# Substitutions in a minibinder against ribonuclease VapC

The target was ribonuclease VapC from a Bacillota bacterium.

Target sequence: MRAVKVFVDTSAWIALLALKDAHHIHAEGAFAGLLAGNALVVTSNYIVDETVTWLRMRAGYEVAVSFREIIYQSQECSRLHLAWITEPIERKAWELFTRHPGLKLSLTDCTTAVLAAQLKLHIWSYDSDFAAIGCSVWAD

Starting binder sequence: MDEDKKEELKEIKKFFKNGSEDDEGMKALYLIFEHLIAGASPKQMKRFLKRFKRFLKRFKKIIGDDDDDD

Structure prediction before any mutation:
Amino acid sequence: MRAVKVFVDTSAWIALLALKDAHHIHAEGAFAGLLAGNALVVTSNYIVDETVTWLRMRAGYEVAVSFREIIYQSQECSRLHLAWITEPIERKAWELFTRHPGLKLSLTDCTTAVLAAQLKLHIWSYDSDFAAIGCSVWAD
Amino acid sequence: MDEDKKEELKEIKKFFKNGSEDDEGMKALYLIFEHLIAGASPKQMKRFLKRFKRFLKRFKKIIGDDDDDD
Repeated sequence: MRAVKVFVDTSAWIALLALKDAHHIHAEGAFAGLLAGNALVVTSNYIVDETVTWLRMRAGYEVAVSFREIIYQSQECSRLHLAWITEPIERKAWELFTRHPGLKLSLTDCTTAVLAAQLKLHIWSYDSDFAAIGCSVWAD
Repeated sequence: MDEDKKEELKEIKKFFKNGSEDDEGMKALYLIFEHLIAGASPKQMKRFLKRFKRFLKRFKKIIGDDDDDD
């Protein structure tokens, strides 16, 4: 059975981790589907930075620290790939960022767009701007 | 399954459950954790559990949840 691969962005992590998030119920169901399919989860150090910061400010110290530790430690377990944003990827992301003054994409979003395209992955995100710039958005 | 691995997983599960009453995020995080470790080989799991328990011991000390702090 072919394993699903998905690039998980900040909005998807937050939807999973915050019960009050408008997308929480959908995210919970989608993640259960990924579990059933033995999915490979891909994320980036920039997304981890953004997610930890949000958790620290909006949820709690314990969940913020534990999230990062789980992501970093799980790399050895073969179901998580933590991609590092390199200088070339950051430069391409900056070009993308400056190209779209009418969208509210963060620089992190742009690094996600560049990296997901290079890895040929669909992005699991609740931010509609990814589709607007031509990214492949994961549905389910 | 090794009894050692079952015992270590219980300790990790307890950590997430101790935070779960006041922080629904810890419950959600436990589910993510379960997925990420589900495919681990015995060697990968052994290394992961050793390192994660070391983290938990240090982290409990930082947040004042260590029984040794009493």

All structures and binding changes here were computed from a model of each variant's interface, not measured.

1. The F15L, I32N, Q44M mutant was predicted to leave the binder far less able to bind the target. Binder I32 had sat against target W13, L16, L17 and F31, Q44 had hydrogen-bonded to the backbone of target E76, and F15 had only grazed the surface. The mutant could not be placed reliably, but a polar amide in that hydrophobic patch was a likely liability.

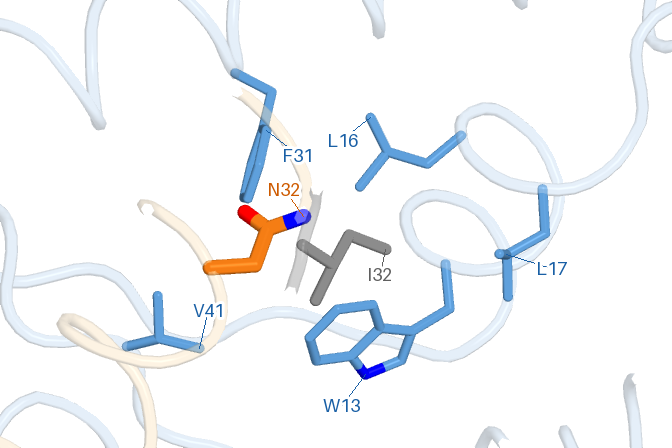
I32N laid onto the earlier pose, with the old side chain gray, the new one orange, and target W13, L16, L17 and F31 blue. Here and below, any dashes link polar atoms that lie close in one sampled model; some don't hold up in repeat predictions, and the text doesn't count them.

2. With D23E and A40T, the modelled association seemed to hold. Binder residue 23 lost a marginal contact and residue 40 loosened against target C77, while binder S20 and E21 gained hydrogen bonds to target E62 and the Y61 backbone. These shifts may have cancelled out, and the starting design was retained.

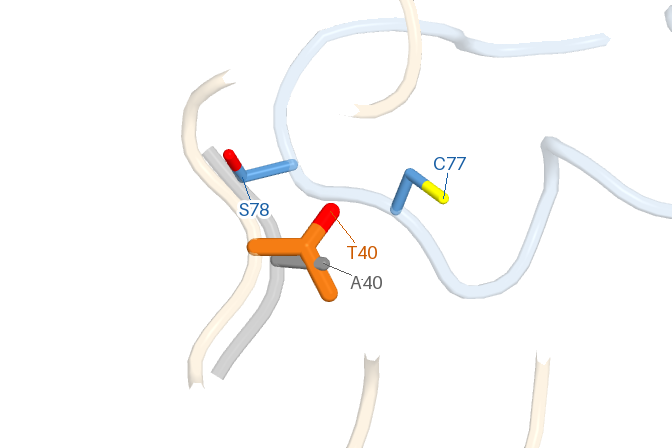
A40T beside target C77 and S78.

3. According to the prediction, L29F with F33Q made the binder far worse at holding the target. Binder L29 had nestled among target L17, S66, F67 and I70, with F33 also covering I70. No dependable pose emerged, so crowding at 29 and lost hydrophobic cover at 33 both remained possible causes.

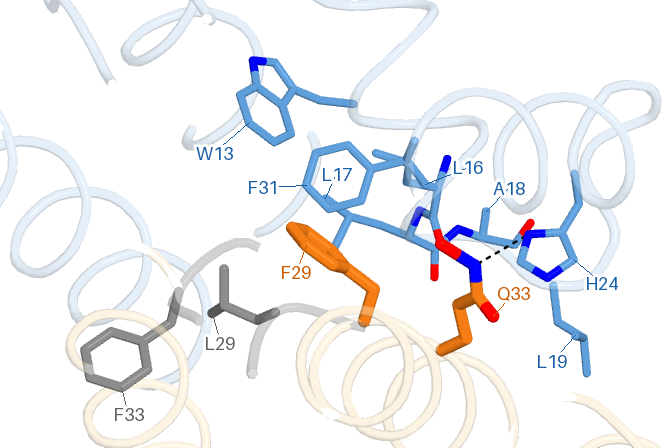
L29F and F33Q, shown with target W13, L16, L17 and F31.

4. The I32F, F33M, F48S mutant was expected to bind far less well. It altered two hydrophobic contacts on the binder's second helix and removed the third-helix ring that had lain over target Q73, S74 and C77. Its placement was uncertain, and no single substitution could be blamed.

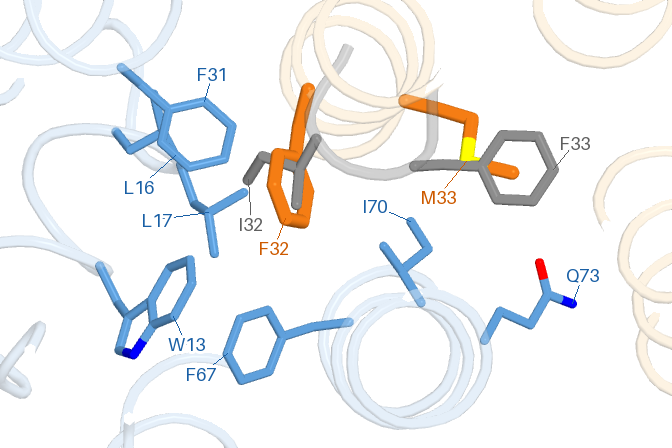
I32F and F33M, shown with target W13, F31, F67 and I70.

5. With A28Y and I32A, the computed association deteriorated sharply, leaving no trustworthy pose. Binder A28 had fitted against target L17, perhaps with little room for a ring, while alanine at 32 probably could not fill the patch that isoleucine had covered.

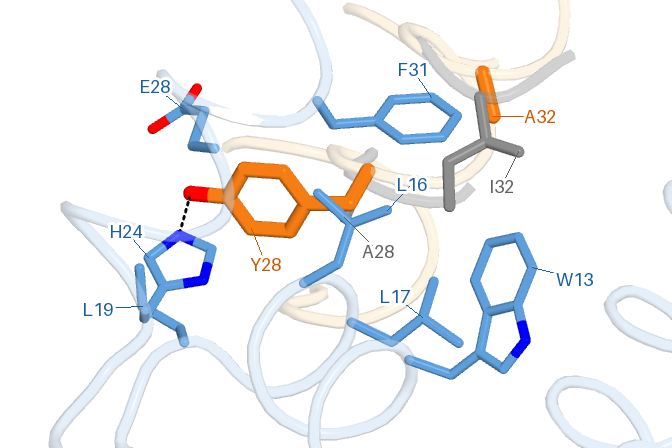
A28Y and I32A, shown with target W13, L16, L17 and F31.

6. The prediction had A38E with R51S making the binder much worse at holding the target. Binder A38 had merely brushed target R79, whereas R51 had lain along target Q73 and formed a salt bridge with E76. Serine could not replace that charge pair, a plausible explanation, although the new arrangement was unresolved.

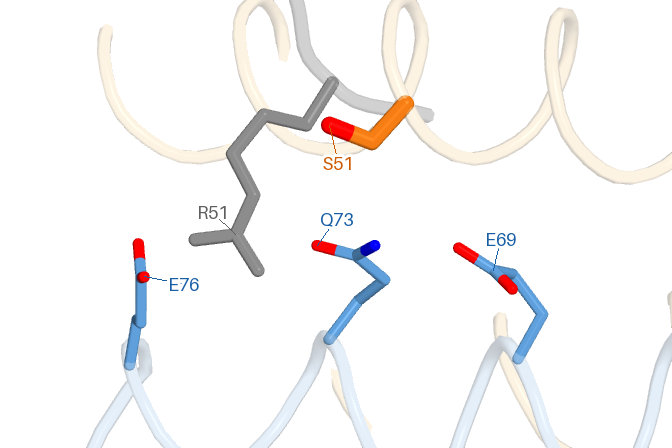
R51S laid onto the earlier pose, beside target E69, Q73 and E76.

7. The E24R, A38S, F55Y mutant was predicted to be far less able to bind. Binder E24 had rested on target L19, and F55 on target V65 and E69. Reversing a charge or burying a hydroxyl might have been costly, but without a credible pose the cause stayed unclear.

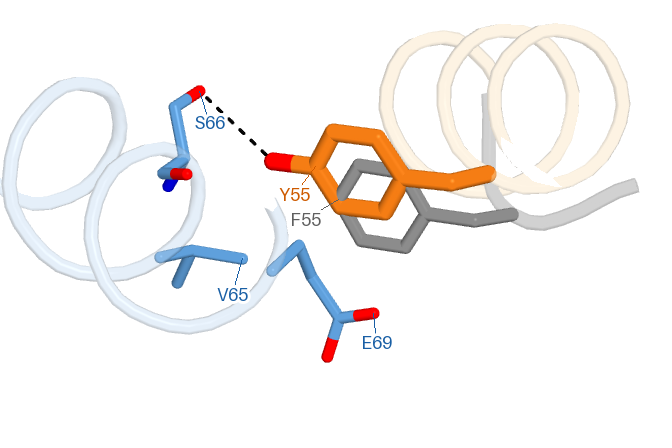
F55Y, shown with target V65, S66 and E69.

8. With L36G, F59W and I63V, the modelled association seemed to deteriorate, and the binder's position became uncertain. Binder L36 had reached target V41, S74 and L80, while F59 and I63 had shared target Y61. Glycine removes a side chain and tends to destabilize helices, which made L36G a reasonable suspect.

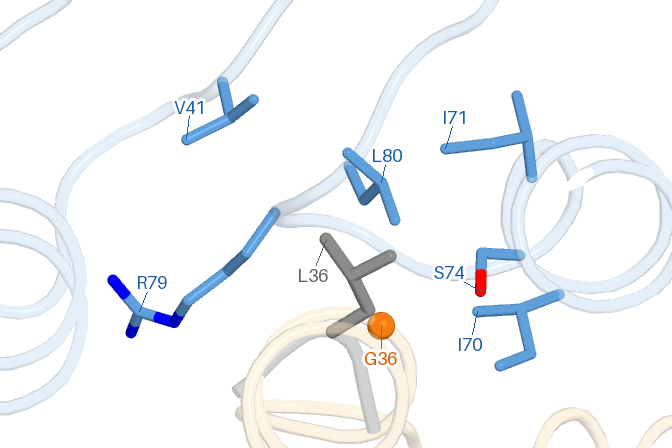
L36G, shown with target V41, S74 and L80.

9. According to the prediction, L29F with Q44Y left the binder far worse at holding the target. As in mutant 3, a ring at binder position 29 came with no reliable pose, suggesting that leucine better suited the space between target L17 and I70. Replacing binder Q44, which had bonded to the target E76 backbone, could also have mattered.

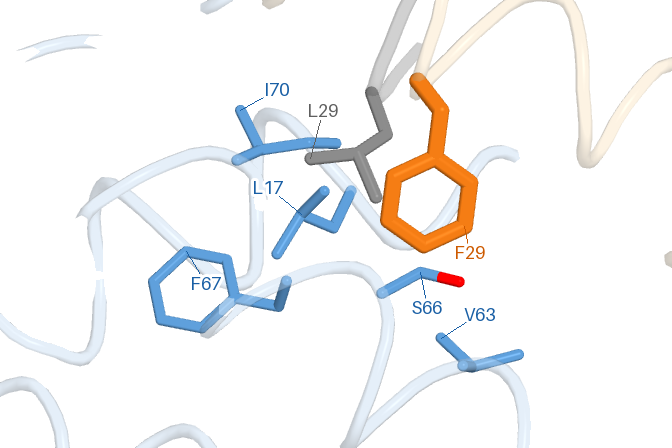
L29F, shown with target L17, S66, F67 and I70.

10. The L29E, F55L mutant was expected to bind less well. Binder E29 hydrogen-bonded to target S66 but gave up leucine's contacts with target L17 and I70, while binder L55 still met target V65 and E69. The new bond probably did not repay the cost of putting a carboxylate in hydrophobic surroundings.

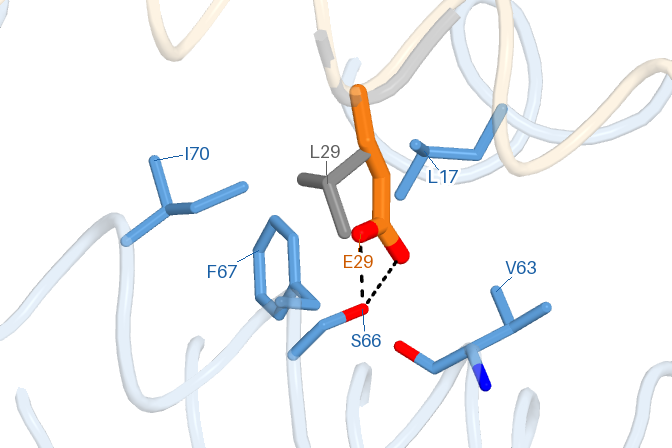
L29E among target L17, V63, S66, F67 and I70.

11. With A28M, L36H and F52H, the computed association fell off steeply, and the starting design remained the best design so far. Polar histidines replaced binder side chains that had covered target V41, L80 and I70, and position 28 grew bulkier. Either change could have hurt, but the pose was too uncertain to tell.

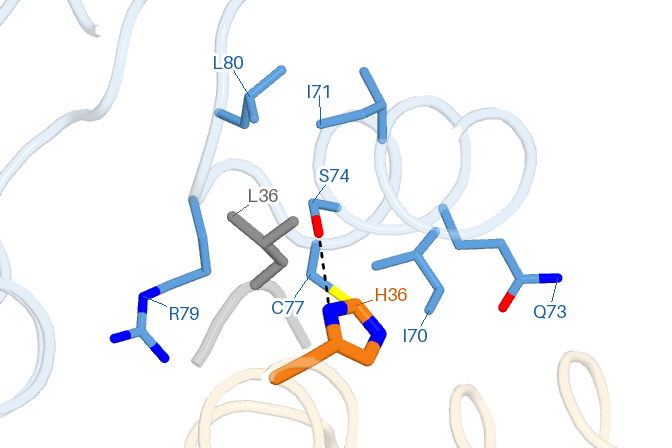
L36H, shown with target I70, S74, C77 and L80.

12. The prediction had A40L with F59L making the binder far better at holding the target, and both were carried forward. Binder L40 kept the loop's contact with target C77, while L59 retained target Y61 but let go of E62 and V65. Elsewhere, binder L29 gained target V63 and binder F55 gained target S66. The helices may have settled more comfortably, though these modest shifts did not explain so large a gain.

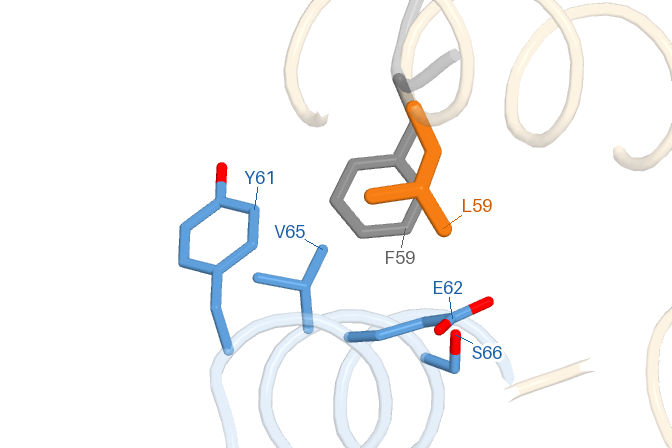
F59L beside target Y61, E62, V65 and S66.

13. The E24D, F48E mutant was predicted to be better able to bind, and it became the best design so far. Binder D24 stayed on target L19. Where binder F48 had simply leaned on target Q73, E48 hydrogen-bonded to it through both side chain and backbone and also touched target C77. A polar partner plausibly suited that glutamine, although F48E was never tested alone.

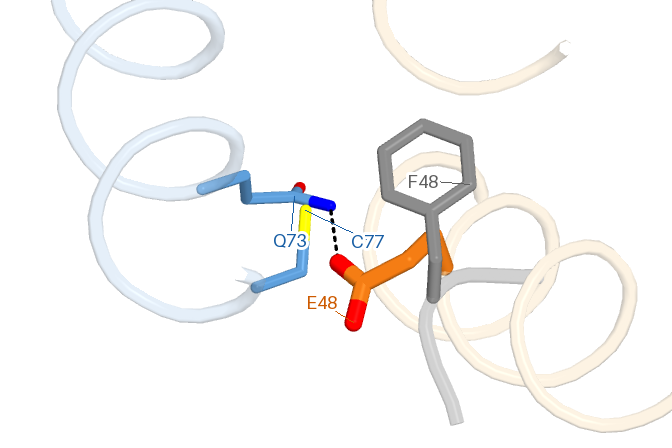
F48E beside target Q73 and C77, with the old binder laid onto the new pose.

14. With I32W and L56M, the modelled association seemed to weaken. Binder W32 kept target L16, L17 and F31 and added W13, F67, I70 and I71, while residue 56 stayed peripheral. However, binder H35 lost its hydrogen bond to target E28 and its contact with F31, so the indole may have gained its reach at a neighbour's expense.

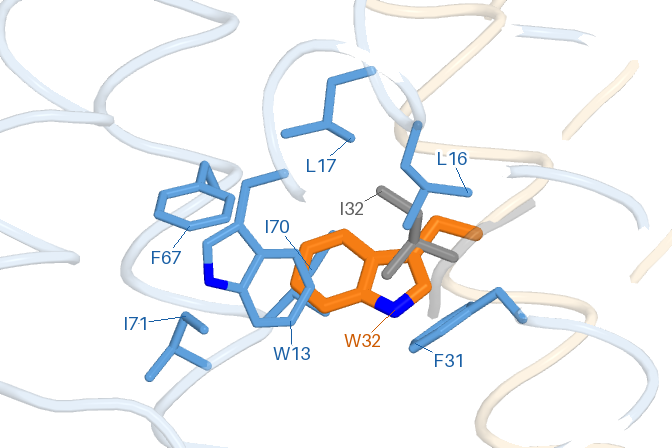
I32W among target W13, L16, L17, F31, F67, I70 and I71.

15. According to the prediction, G19T, G25N and L36F made the binder better at holding the target, and all three were kept. Binder F36 preserved leucine's contacts with target F31 and L35 and its backbone hydrogen bond to R79, and extended to W13, V41, S74 and L80. Binder N25 bonded to the target L17 backbone and met A59, whereas T19 made no lasting contact. Either the fuller pocket or the new hydrogen bond could have accounted for the gain.

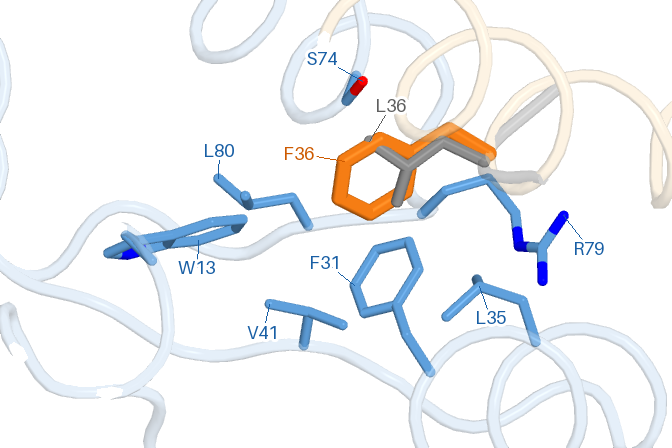
L36F among target W13, F31, L35, V41, S74, R79 and L80.

16. The R51K, F52Y mutant was expected to bind far less well than the best design so far. Binder K51 kept the salt bridge to target E76, and Y52 gained a hydrogen bond to target S66. Yet both lost contact with target Q73, as did binder F33, suggesting that packing around this glutamine mattered more than an added polar bond.

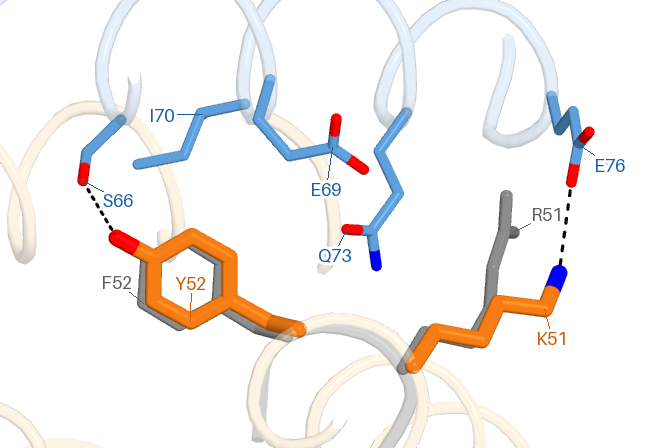
R51K and F52Y beside target S66, E69, I70, Q73 and E76.

17. With A28M and L40M, the computed association deteriorated greatly. Binder M28 reached beyond target L17 to L19 and H24, but M40 came away from target C77 and R79. Binder L31 and H35 also lost target E28, and binder F36 lost target W13. Bulk at 28 may have shifted the second helix, or the loop may have lost its anchor.

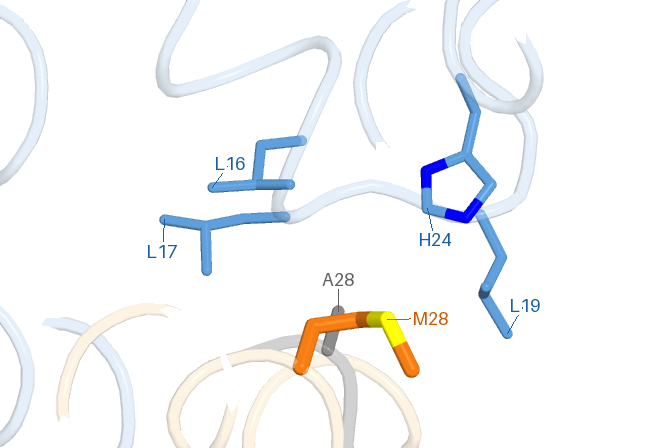
A28M beside target L16, L17, L19 and H24.

18. The prediction had E3P with D66R making the binder no better or worse at holding the target, and neither was kept. Neither binder position engaged the target steadily before or after, which probably explained why such drastic substitutions were tolerated.

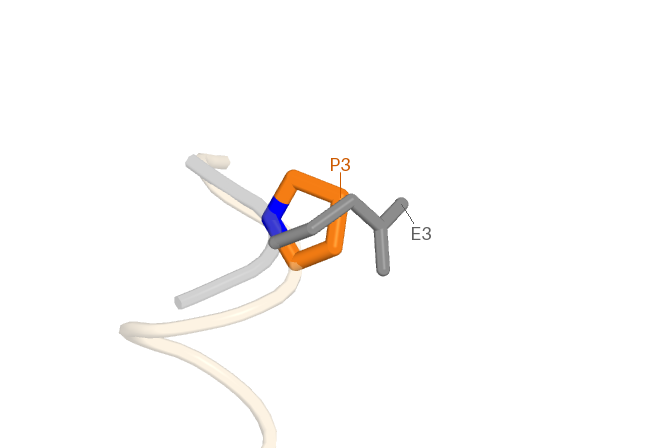
E3P, with no target residue close enough to be drawn.

The best design overall was mutant 15, which carried G19T, E24D, G25N, L36F, A40L, F48E and F59L. Its interface was modelled with confidence, and it was predicted to bind far better than the starting design.

Final binder sequence: MDEDKKEELKEIKKFFKNTSEDDDNMKALYLIFEHFIAGLSPKQMKRELKRFKRFLKRLKKIIGDDDDDD

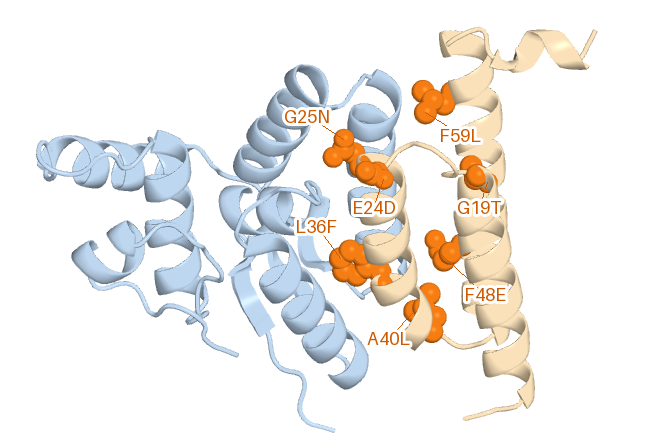
The whole final complex, with the target pale blue, the binder pale orange and the side chains that differ from the start as orange spheres.

The predictions favored a closely fitted hydrophobic face on the binder's second helix, although substitutions always came in groups, so each preference was an inference. That face had alanine at 28 against target L17, leucine at 29 against F67 and I70, isoleucine at 32 against L16 and F31, and phenylalanine at 36 in the pocket lined by W13, V41 and L80. Leucines suited binder position 40, over target C77, and position 59, over target Y61.

Around this core, the favored design hydrogen-bonded binder N25 to the target L17 backbone and binder H35 to target E28. It enclosed target Q73 with binder F33, E48, R51 and F52, with the arginine also pairing with target E76. The predictions went against designs with bulk at binder position 28, rings or polar groups at 29 and 32, alanine at 32, glycine or histidine at 36, or even conservative replacements of the R51 and F52 pair. Added contacts tended to be favored where the main neighbouring interactions survived.